# Shaping a nanobody against bacterial acylphosphatase

The surface at issue lies on a bacterial acylphosphatase, where a helix runs alongside beta strands and presents a mixture of hydrophobic, polar and charged side chains. The binder is a nanobody of 112 residues, with three variable loops called CDR1, CDR2 and CDR3. Every structure and binding outcome here comes from computation, not measurement.

Target sequence: MQGAVLIEARRIRVTGRVQGVGFRYFSCEQARRQGLLGWVQNEPDGAVTGWLQGNTEAVQRMLLWLEQGPDAARVLLLEVETCELDPGLQGFDIRR

Starting nanobody: EVQLVESGGGLVQAGGSLRLSCVASGIDFSRAYLAWYRQPPGNERDWVATILRTGTDYADSVKGRFTVSRDNAKNTLYLQMNSLEPEDTATYYCWDFGNEIWGQGTLVTVSS

Computed backbone of the complex, before any changes:
């Protein structure tokens, strides 16, 4: 039995060895599988940031995935911030 | 087989504190992703908090008042609830994302 269905938004920041290892590609694939809206983006300092929007269970499962990452990644820290919904999001994309 | 058993619920006055426990068996607890949910009387289950390896996340309604933690040696997930309000009255459940299994729940009643 699942909990109540609410739409939530989270801003995330992932640090570690997370660029050049397929992190954004596999994150986007996973997010789309979970039915999430949002994006992921490489930062100049080596981090990956993103936006996760969708039902609570999907967001929480995506956070679990992000902490592990693809095999080649080494996630040291996942920071999560609650955000207001962005009604303009249409899908889940990789931003450059 | 995977089991989650919650305990620590009870009757508490508004403004009080309570610590819930969820003892897990049949899983690799140190690698598990666990959460607390609650079901207020006559309502659906609402997410409360998730514990990750390097982070935590909380529902807005409990942020700052509730703290989730784990003790890997005891295979136990905790929920420390402070500054309790009557609106926190609910049956509290532990959830294992990996095996998609619930505990049986523990009732918390907050009286005004």
């Amino acid at each position: 039995m699942q909990g109540a269905v609410l739409i939530e938004a989270r801003r995330i920041r992932v640090t570690g060895r997370v660029q050049g290892v397929g992190f954004r590609y596999f994150s986007c694939e996973q997010a789309r599988r979970q039915g999430l809206l949002g994006w992921v983006q490489n930062e100049p300092d080596g981090a990956v940031t993103g936006w996760l929007q969708g039902n609570t269970e999907a967001v929480q499962r995506m956070l679990l995935w992000l902490e592990q990452g693809p095999d080649a990644a080494r996630v040291l820290l996942l920071e999560v911030e609650t955000c207001e919904l962005d009604p303009g999001l249409q899908g889940f994309d990789i931003r450059r | 087989e995977v089991q989650l058993v919650e305990s620590g619920g009870g009757l508490v006055q508004a403004g009080g504190s309570l610590r819930l426990s969820c003892v897990a068996s049949g899983i690799d607890f140190s690698r598990a992703y666990l959460a607390w949910y609650r079901q207020p009387p006559g309502n659906e289950r609402d997410w409360v908090a998730t514990i990750l390896r390097t982070g935590t996340d909380y529902a807005d309604s409990v942020k700052g008042r509730f703290t989730v933690s784990r003790d890997n040696a005891k295979n136990t997930l905790y929920l420390q609830m402070n500054s309790l309000e009557p609106e926190d009255t609910a049956t509290y459940y532990c959830w294992d994302f990996g095996n998609e299994i619930w505990g049986q729940g523990t009732l918390v009643t907050v009286s005004s």

Residues are numbered sequentially along each chain, not by an antibody scheme. Each step mutates the baseline, meaning the best design so far, and is compared with it.

## The CDR2 and CDR3 loops

The first step changes binder leucine 52, in CDR2, to methionine. The starting nanobody has no reliable placement on the target, so Leu52 has no known partners. When methionine is introduced, the complex is predicted to be weaker. The longer, more flexible side chain leaves the placement unresolved.

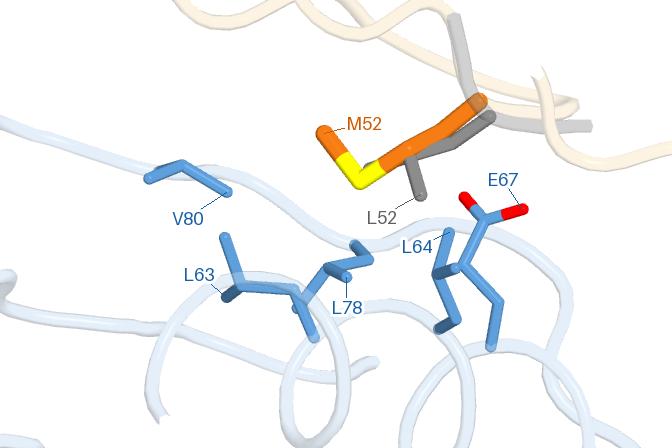
Leucine 52 to methionine near target Leu63, Leu64 and Glu67, with the old side chain gray, the new one orange and target residues blue. Dashes in these pictures mark polar contacts in a single prediction; the text counts only contacts that most of the models share.

Next, leucine 52 goes to isoleucine, which branches closer to the backbone. With this mutation, the binder's modelled hold on the target loosens. There is still no dependable interface to explain why.

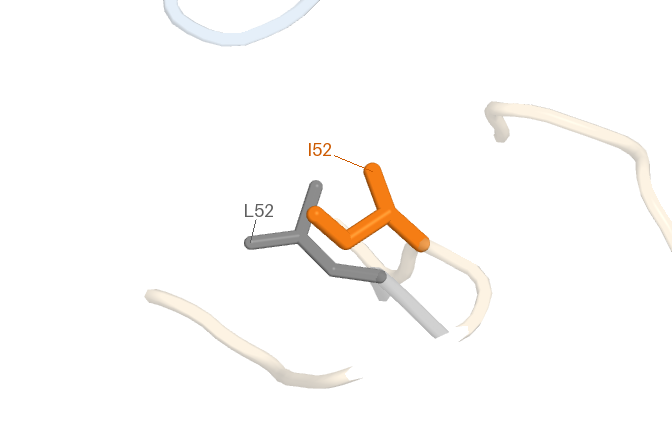
Leucine 52 to isoleucine, with the old binder laid onto the new pose and no target residue close enough to draw.

Leucine 52 to asparagine puts a polar amide in the same spot. This variant is predicted to be a worse binder than the baseline. It too fails to settle on the target, so the cause remains open.

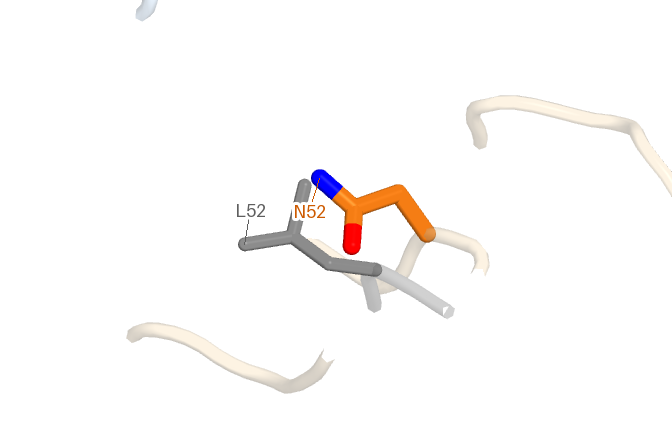
Leucine 52 to asparagine, with the old binder overlaid on the new pose and no target residue near enough to show.

In CDR3, binder phenylalanine 97, also without known partners, changes to leucine. Set against the baseline, the variant is a weaker binder in the calculation. Removing the aromatic ring produces no trustworthy contacts to interpret.

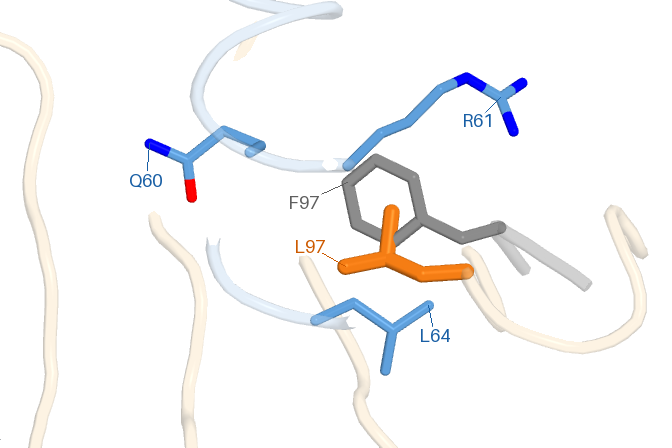
Phenylalanine 97 to leucine, with target Gln60, Arg61 and Leu64.

The following step pairs leucine 52 to aspartate with glutamate 100 to alanine, adding a negative charge to CDR2 and removing one from CDR3. With both, the binder appears in the model to bind less tightly. Its position stays uncertain, and the two effects cannot be separated. The starting sequence remains the baseline.

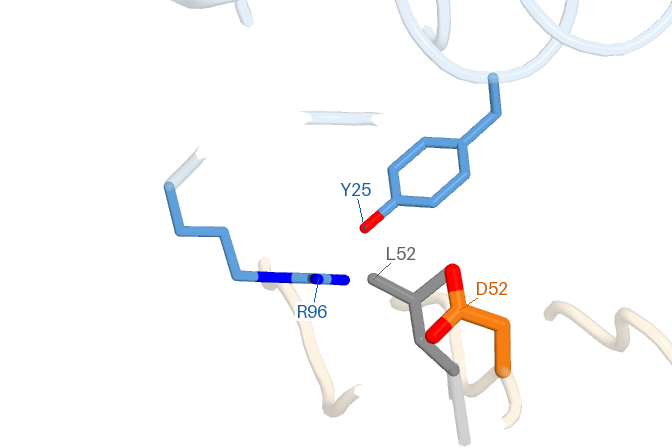
Leucine 52 to aspartate, with the old binder laid onto the new pose and target Tyr25 and Arg96 drawn.

Two binder CDR2 residues with no established contacts now change together: threonine 56 to leucine and tyrosine 58 to phenylalanine. The pair is predicted to help greatly, and it becomes the baseline.

The nanobody now has a well-defined position on the target. Its Leu56 only grazes target Val80, while its Phe58 makes a backbone hydrogen bond to target Arg10. Such modest contacts hardly explain so large a gain. Both mutations remove a hydroxyl and may help the loop settle, but neither can take the credit alone.

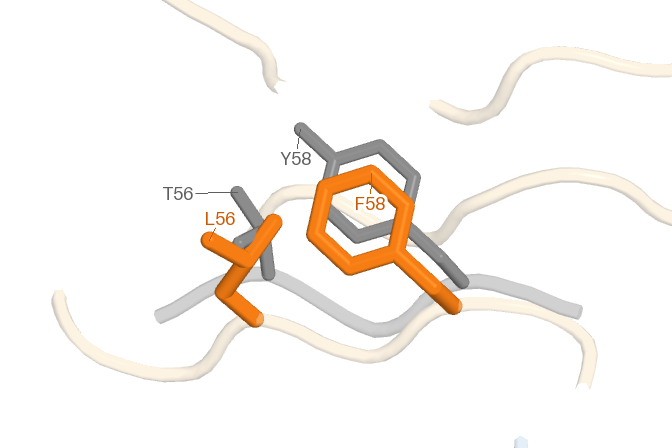
Threonine 56 to leucine and tyrosine 58 to phenylalanine, with no target residue close enough to draw.

## Where the helix meets the strands

Binder aspartate 57 changes to asparagine. In the baseline, Asp57 forms a salt bridge with target Arg10, hydrogen bonds to Gln60 and rests against Arg10, Leu63 and Val80, although the target's negative Glu8 is also near. When asparagine is introduced, the computed complex is far weaker.

The binder no longer docks convincingly. Asparagine has nearly the shape of aspartate but no charge, which suggests that the attraction to Arg10 outweighs any repulsion from Glu8.

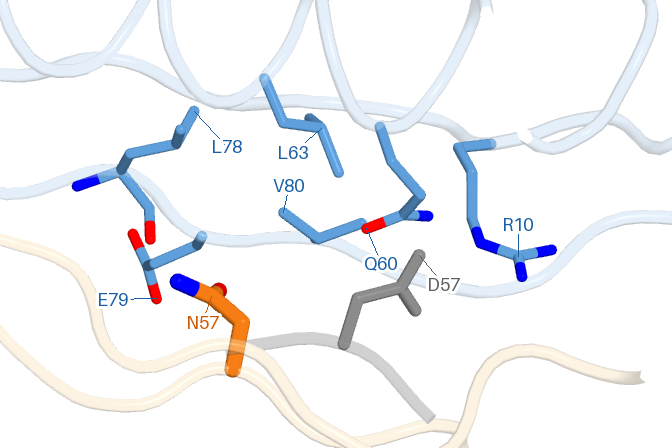
Aspartate 57 to asparagine, with target residues including Arg10, Gln60, Leu63 and Val80.

Aspartate 57 to leucine offers those same neighbors a hydrophobic side chain. With leucine, the predicted hold loosens sharply, and the placement again becomes uncertain. Leucine might suit target Leu63 and Val80, but it can supply neither the salt bridge nor the hydrogen bond.

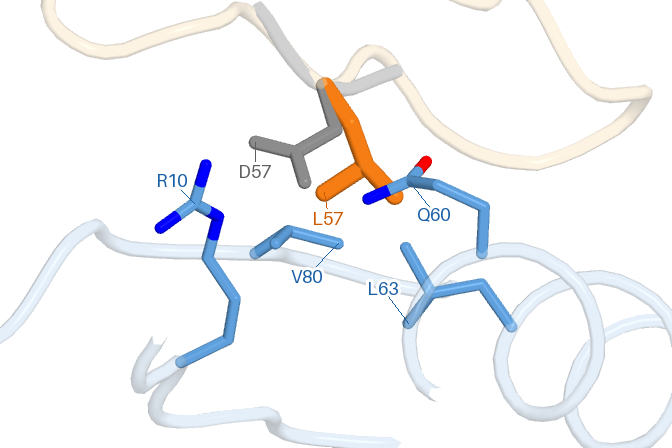
Aspartate 57 to leucine, with the variant laid onto the earlier design's pose beside target Arg10, Gln60, Leu63 and Val80.

Binder threonine 54 goes to serine. Thr54 links the two parts of the target surface: it hydrogen bonds to Glu67 on the helix through both backbone and side chain, and on the strand it hydrogen bonds to the Leu78 backbone and lies against Leu77. The serine variant is modelled as a far worse binder than the baseline.

No reliable interface remains. Serine keeps the hydroxyl, so the missing methyl group is the likely cause. It may both provide packing and hold the hydroxyl in the orientation its partners need.

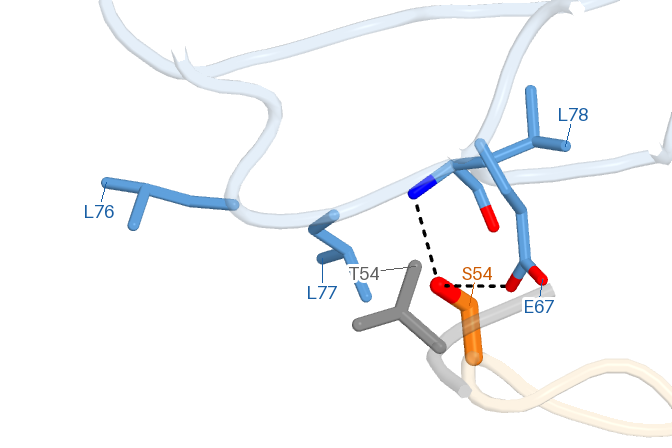
Threonine 54 to serine, with target Glu67, Leu76, Leu77 and Leu78.

## Along the helix

In CDR1, binder tyrosine 33 changes to isoleucine. Tyr33 lies across target Leu64, Glu67 and Gln68, and hydrogen bonds to Gln68. Set against the baseline, the variant is predicted to be a much weaker binder. It has no settled position, probably because a short, branched side chain cannot cover the stretch of helix that the ring spans.

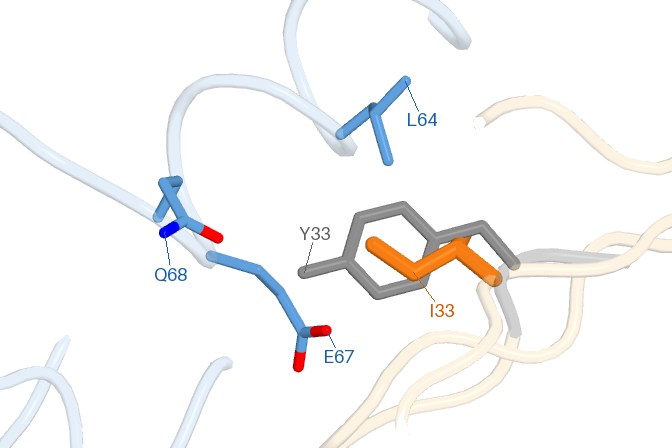
Tyrosine 33 to isoleucine, with target Leu64, Glu67 and Gln68.

Tyrosine 33 to glutamate presents a charged group to the same patch. With glutamate, the modelled binder appears to bind far less tightly, and its docking is unresolved. Loss of the ring is again a plausible cause, perhaps compounded by a negative charge near target Glu67.

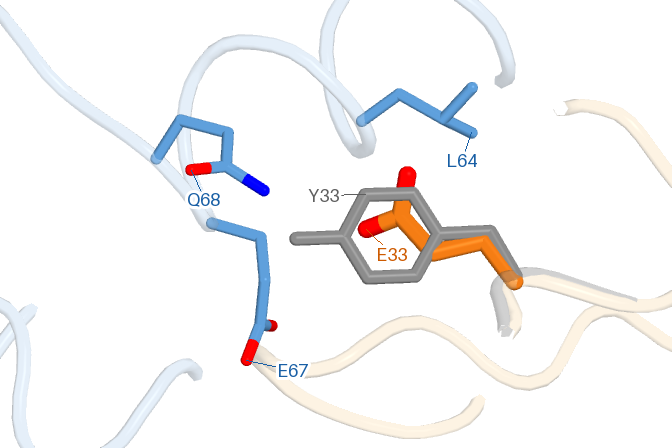
Tyrosine 33 to glutamate, with the variant laid onto the earlier design's pose beside target Leu64, Glu67 and Gln68.

Binder glycine 98, a CDR3 residue with no consistent target contact, changes to asparagine. The mutation is predicted to help, and it joins the baseline.

Asn98 makes no lasting contact either. Elsewhere, binder Asp57 is no longer close to the like charge of target Glu8, but the contacts offer no direct explanation. Replacing a flexible glycine may steady the loop.

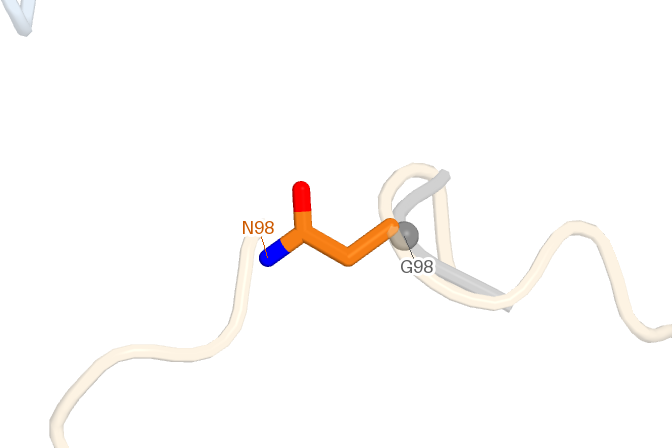
Glycine 98 to asparagine, with no target residue close enough to draw.

Leucine 52 to methionine is now tried on this baseline, where binder Leu52 nestles against target Leu63, Leu64 and Glu67. When methionine is introduced, the predicted complex is weaker.

Met52 keeps those neighbors and also reaches target Leu78. However, binder Tyr33 loses its packing against Glu67 and Gln68, and binder Arg53 loses its packing against Glu67. The longer chain seems to gain a contact by disturbing the fit around it.

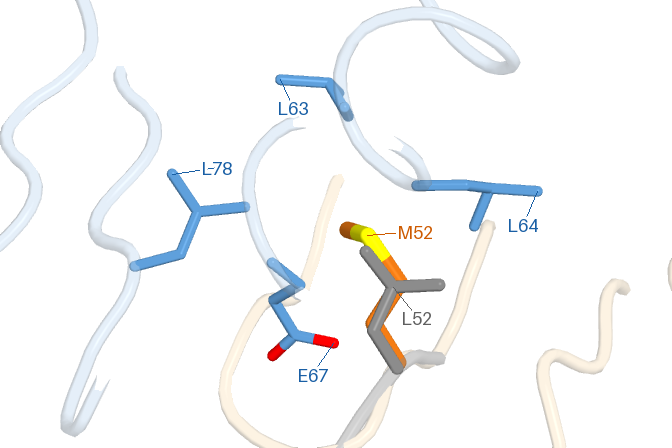
Leucine 52 to methionine, with target Leu63, Leu64, Glu67 and Leu78.

Leucine 52 to tyrosine brings a ring into that same space. With tyrosine, the computed hold loosens greatly, and the binder has no dependable placement. The ring is probably too bulky. Together with the other substitutions here, this suggests a site that selects for leucine's particular size and shape.

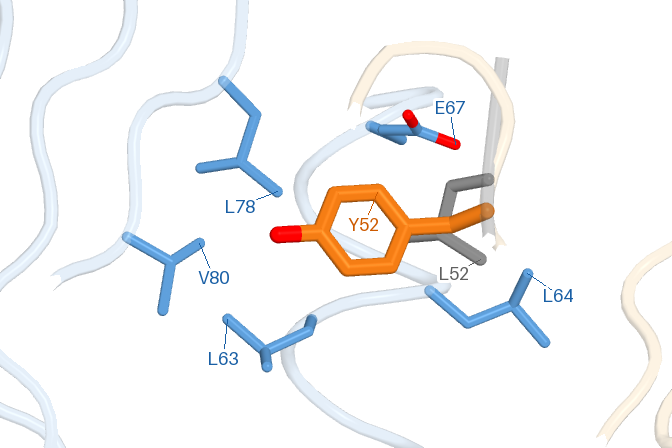
Leucine 52 to tyrosine, with target Leu63, Leu64, Glu67, Leu78 and Val80.

Binder arginine 53 goes to glutamine. Arg53 leans on target Glu67, forms a salt bridge with it and hydrogen bonds to the Val75 backbone. The variant is predicted to be about as good a binder as the baseline, which stays unchanged.

Gln53 makes a backbone hydrogen bond to Glu67 instead. Binder Glu44 gains packing and a hydrogen bond with target Gly3, while binder Tyr33 loses its packing on Glu67 and binder Asp57 again approaches Glu8. These shifts may cancel, or this salt bridge may simply contribute little.

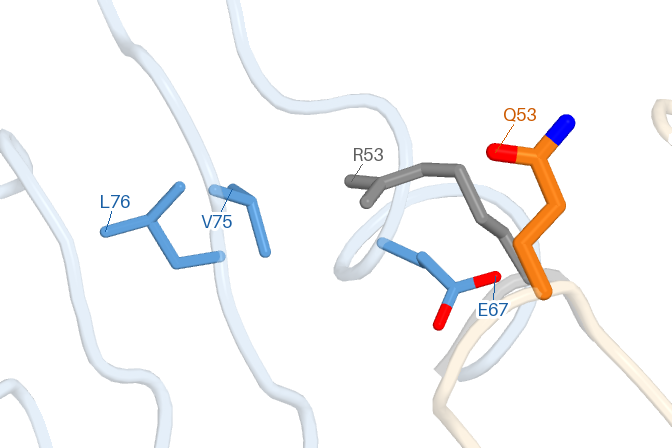
Arginine 53 to glutamine, with target Glu67, Val75 and Leu76.

The next step combines tyrosine 33 to phenylalanine with phenylalanine 58 to tyrosine. Binder Tyr33 covers target Leu64, Glu67 and Gln68 and hydrogen bonds to the last, while binder Phe58 bonds to Arg10 through its backbone. Set against the baseline, the double variant is a weaker binder in the model.

Phe33 still touches Leu64 and Gln68, but loses the hydrogen bond and the Glu67 contact. Tyr58 only brushes Arg10, and binder Arg53 loses its salt bridge. Either mutation could be responsible. The binder does stay docked, unlike with isoleucine or glutamate at 33, which supports a role for the ring.

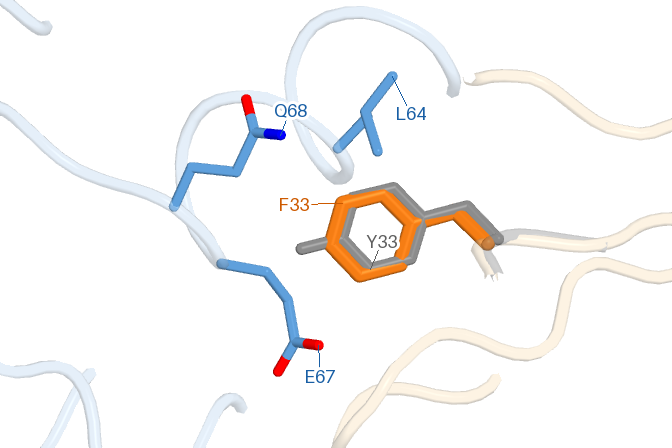
Tyrosine 33 to phenylalanine, with target Leu64, Glu67 and Gln68.

Binder phenylalanine 97, which rests on target Leu64, changes to tyrosine. With tyrosine, the binder appears in the prediction to bind more tightly, and the mutation is carried forward.

Tyr97 keeps the Leu64 contact and shows no new hydrogen bond, so the contacts do not explain the gain. Its hydroxyl may suit the polar surroundings while the ring preserves the packing. Binder Asp57 is near target Glu8 once more, which suggests that this proximity is tolerable.

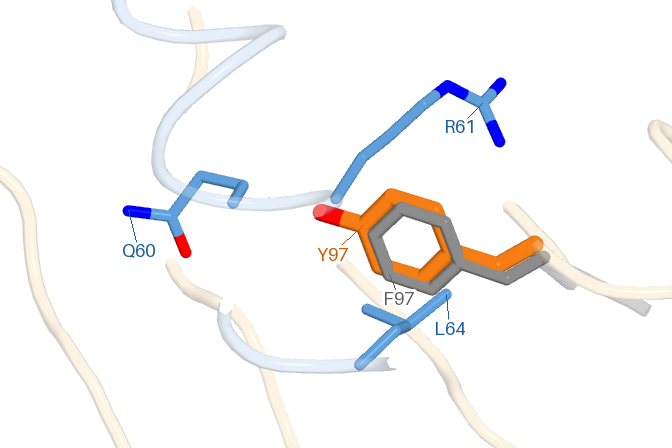
Phenylalanine 97 to tyrosine, with target Gln60, Arg61 and Leu64.

## CDR2 and the strands

Threonine 54 to serine is now combined with aspartate 57 to valine. Binder Thr54 bridges target Glu67, Leu77 and Leu78, while binder Asp57 pairs with Arg10 and Gln60 and touches Leu63 and Val80. The combination is predicted to hurt badly, and the baseline stands.

The interface is no longer defined. Valine's share is unknown, but the result agrees with the separate losses seen on removing the methyl at 54 or the charge at 57.

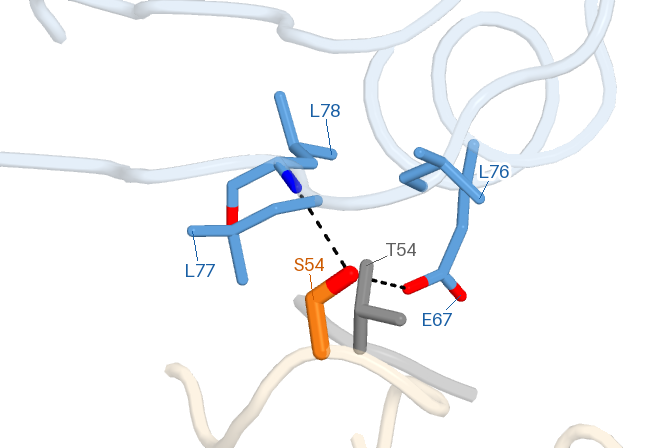
Threonine 54 to serine, with target Glu67, Leu76, Leu77 and Leu78.

## The whole interface

The best design carries threonine 56 to leucine, tyrosine 58 to phenylalanine, glycine 98 to asparagine and phenylalanine 97 to tyrosine. It has a well-defined modelled interface and is predicted to bind far better than the start.

Final nanobody: EVQLVESGGGLVQAGGSLRLSCVASGIDFSRAYLAWYRQPPGNERDWVATILRTGLDFADSVKGRFTVSRDNAKNTLYLQMNSLEPEDTATYYCWDYNNEIWGQGTLVTVSS

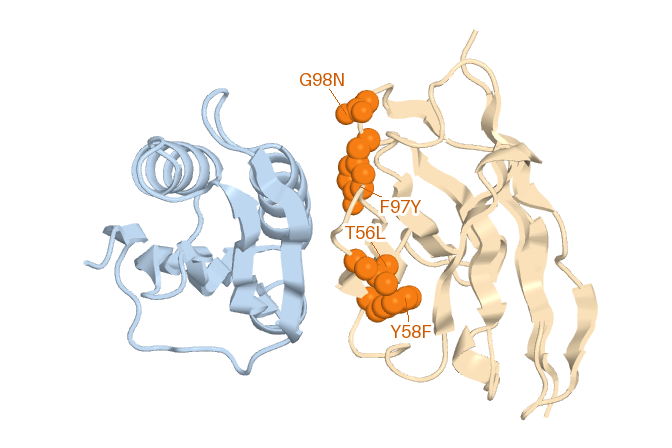
The whole final complex, with the target pale blue, the binder pale orange and side chains that differ from the start as orange spheres.

The predictions favor a binder whose CDR2 spans the target's helix and strands. That means leucine at 52 against target Leu63 and Leu64, threonine at 54 between Glu67 and the Leu78 backbone, and negatively charged aspartate at 57 facing Arg10 and Gln60. Leu56 and Phe58 are favored as a pair, while position 53 accepts arginine or glutamine.

Along the helix, the predictions favor aromatic rings on target Leu64, with tyrosine at both 33 and 97, and asparagine over glycine at nearby 98. Tyr33 no longer bonds to target Gln68 in the final model, so its packing looks like the steadier feature. Further contacts, not tested individually, join binder Trp47 and Thr50 to target Gln60, binder Asp60 and Lys63 to target Thr82, and binder Glu100 to target Arg61.

The changes to avoid, by these predictions, are neutralizing position 57, trimming the methyl from 54, removing the ring at 33, and placing a longer, bulkier or polar side chain at 52.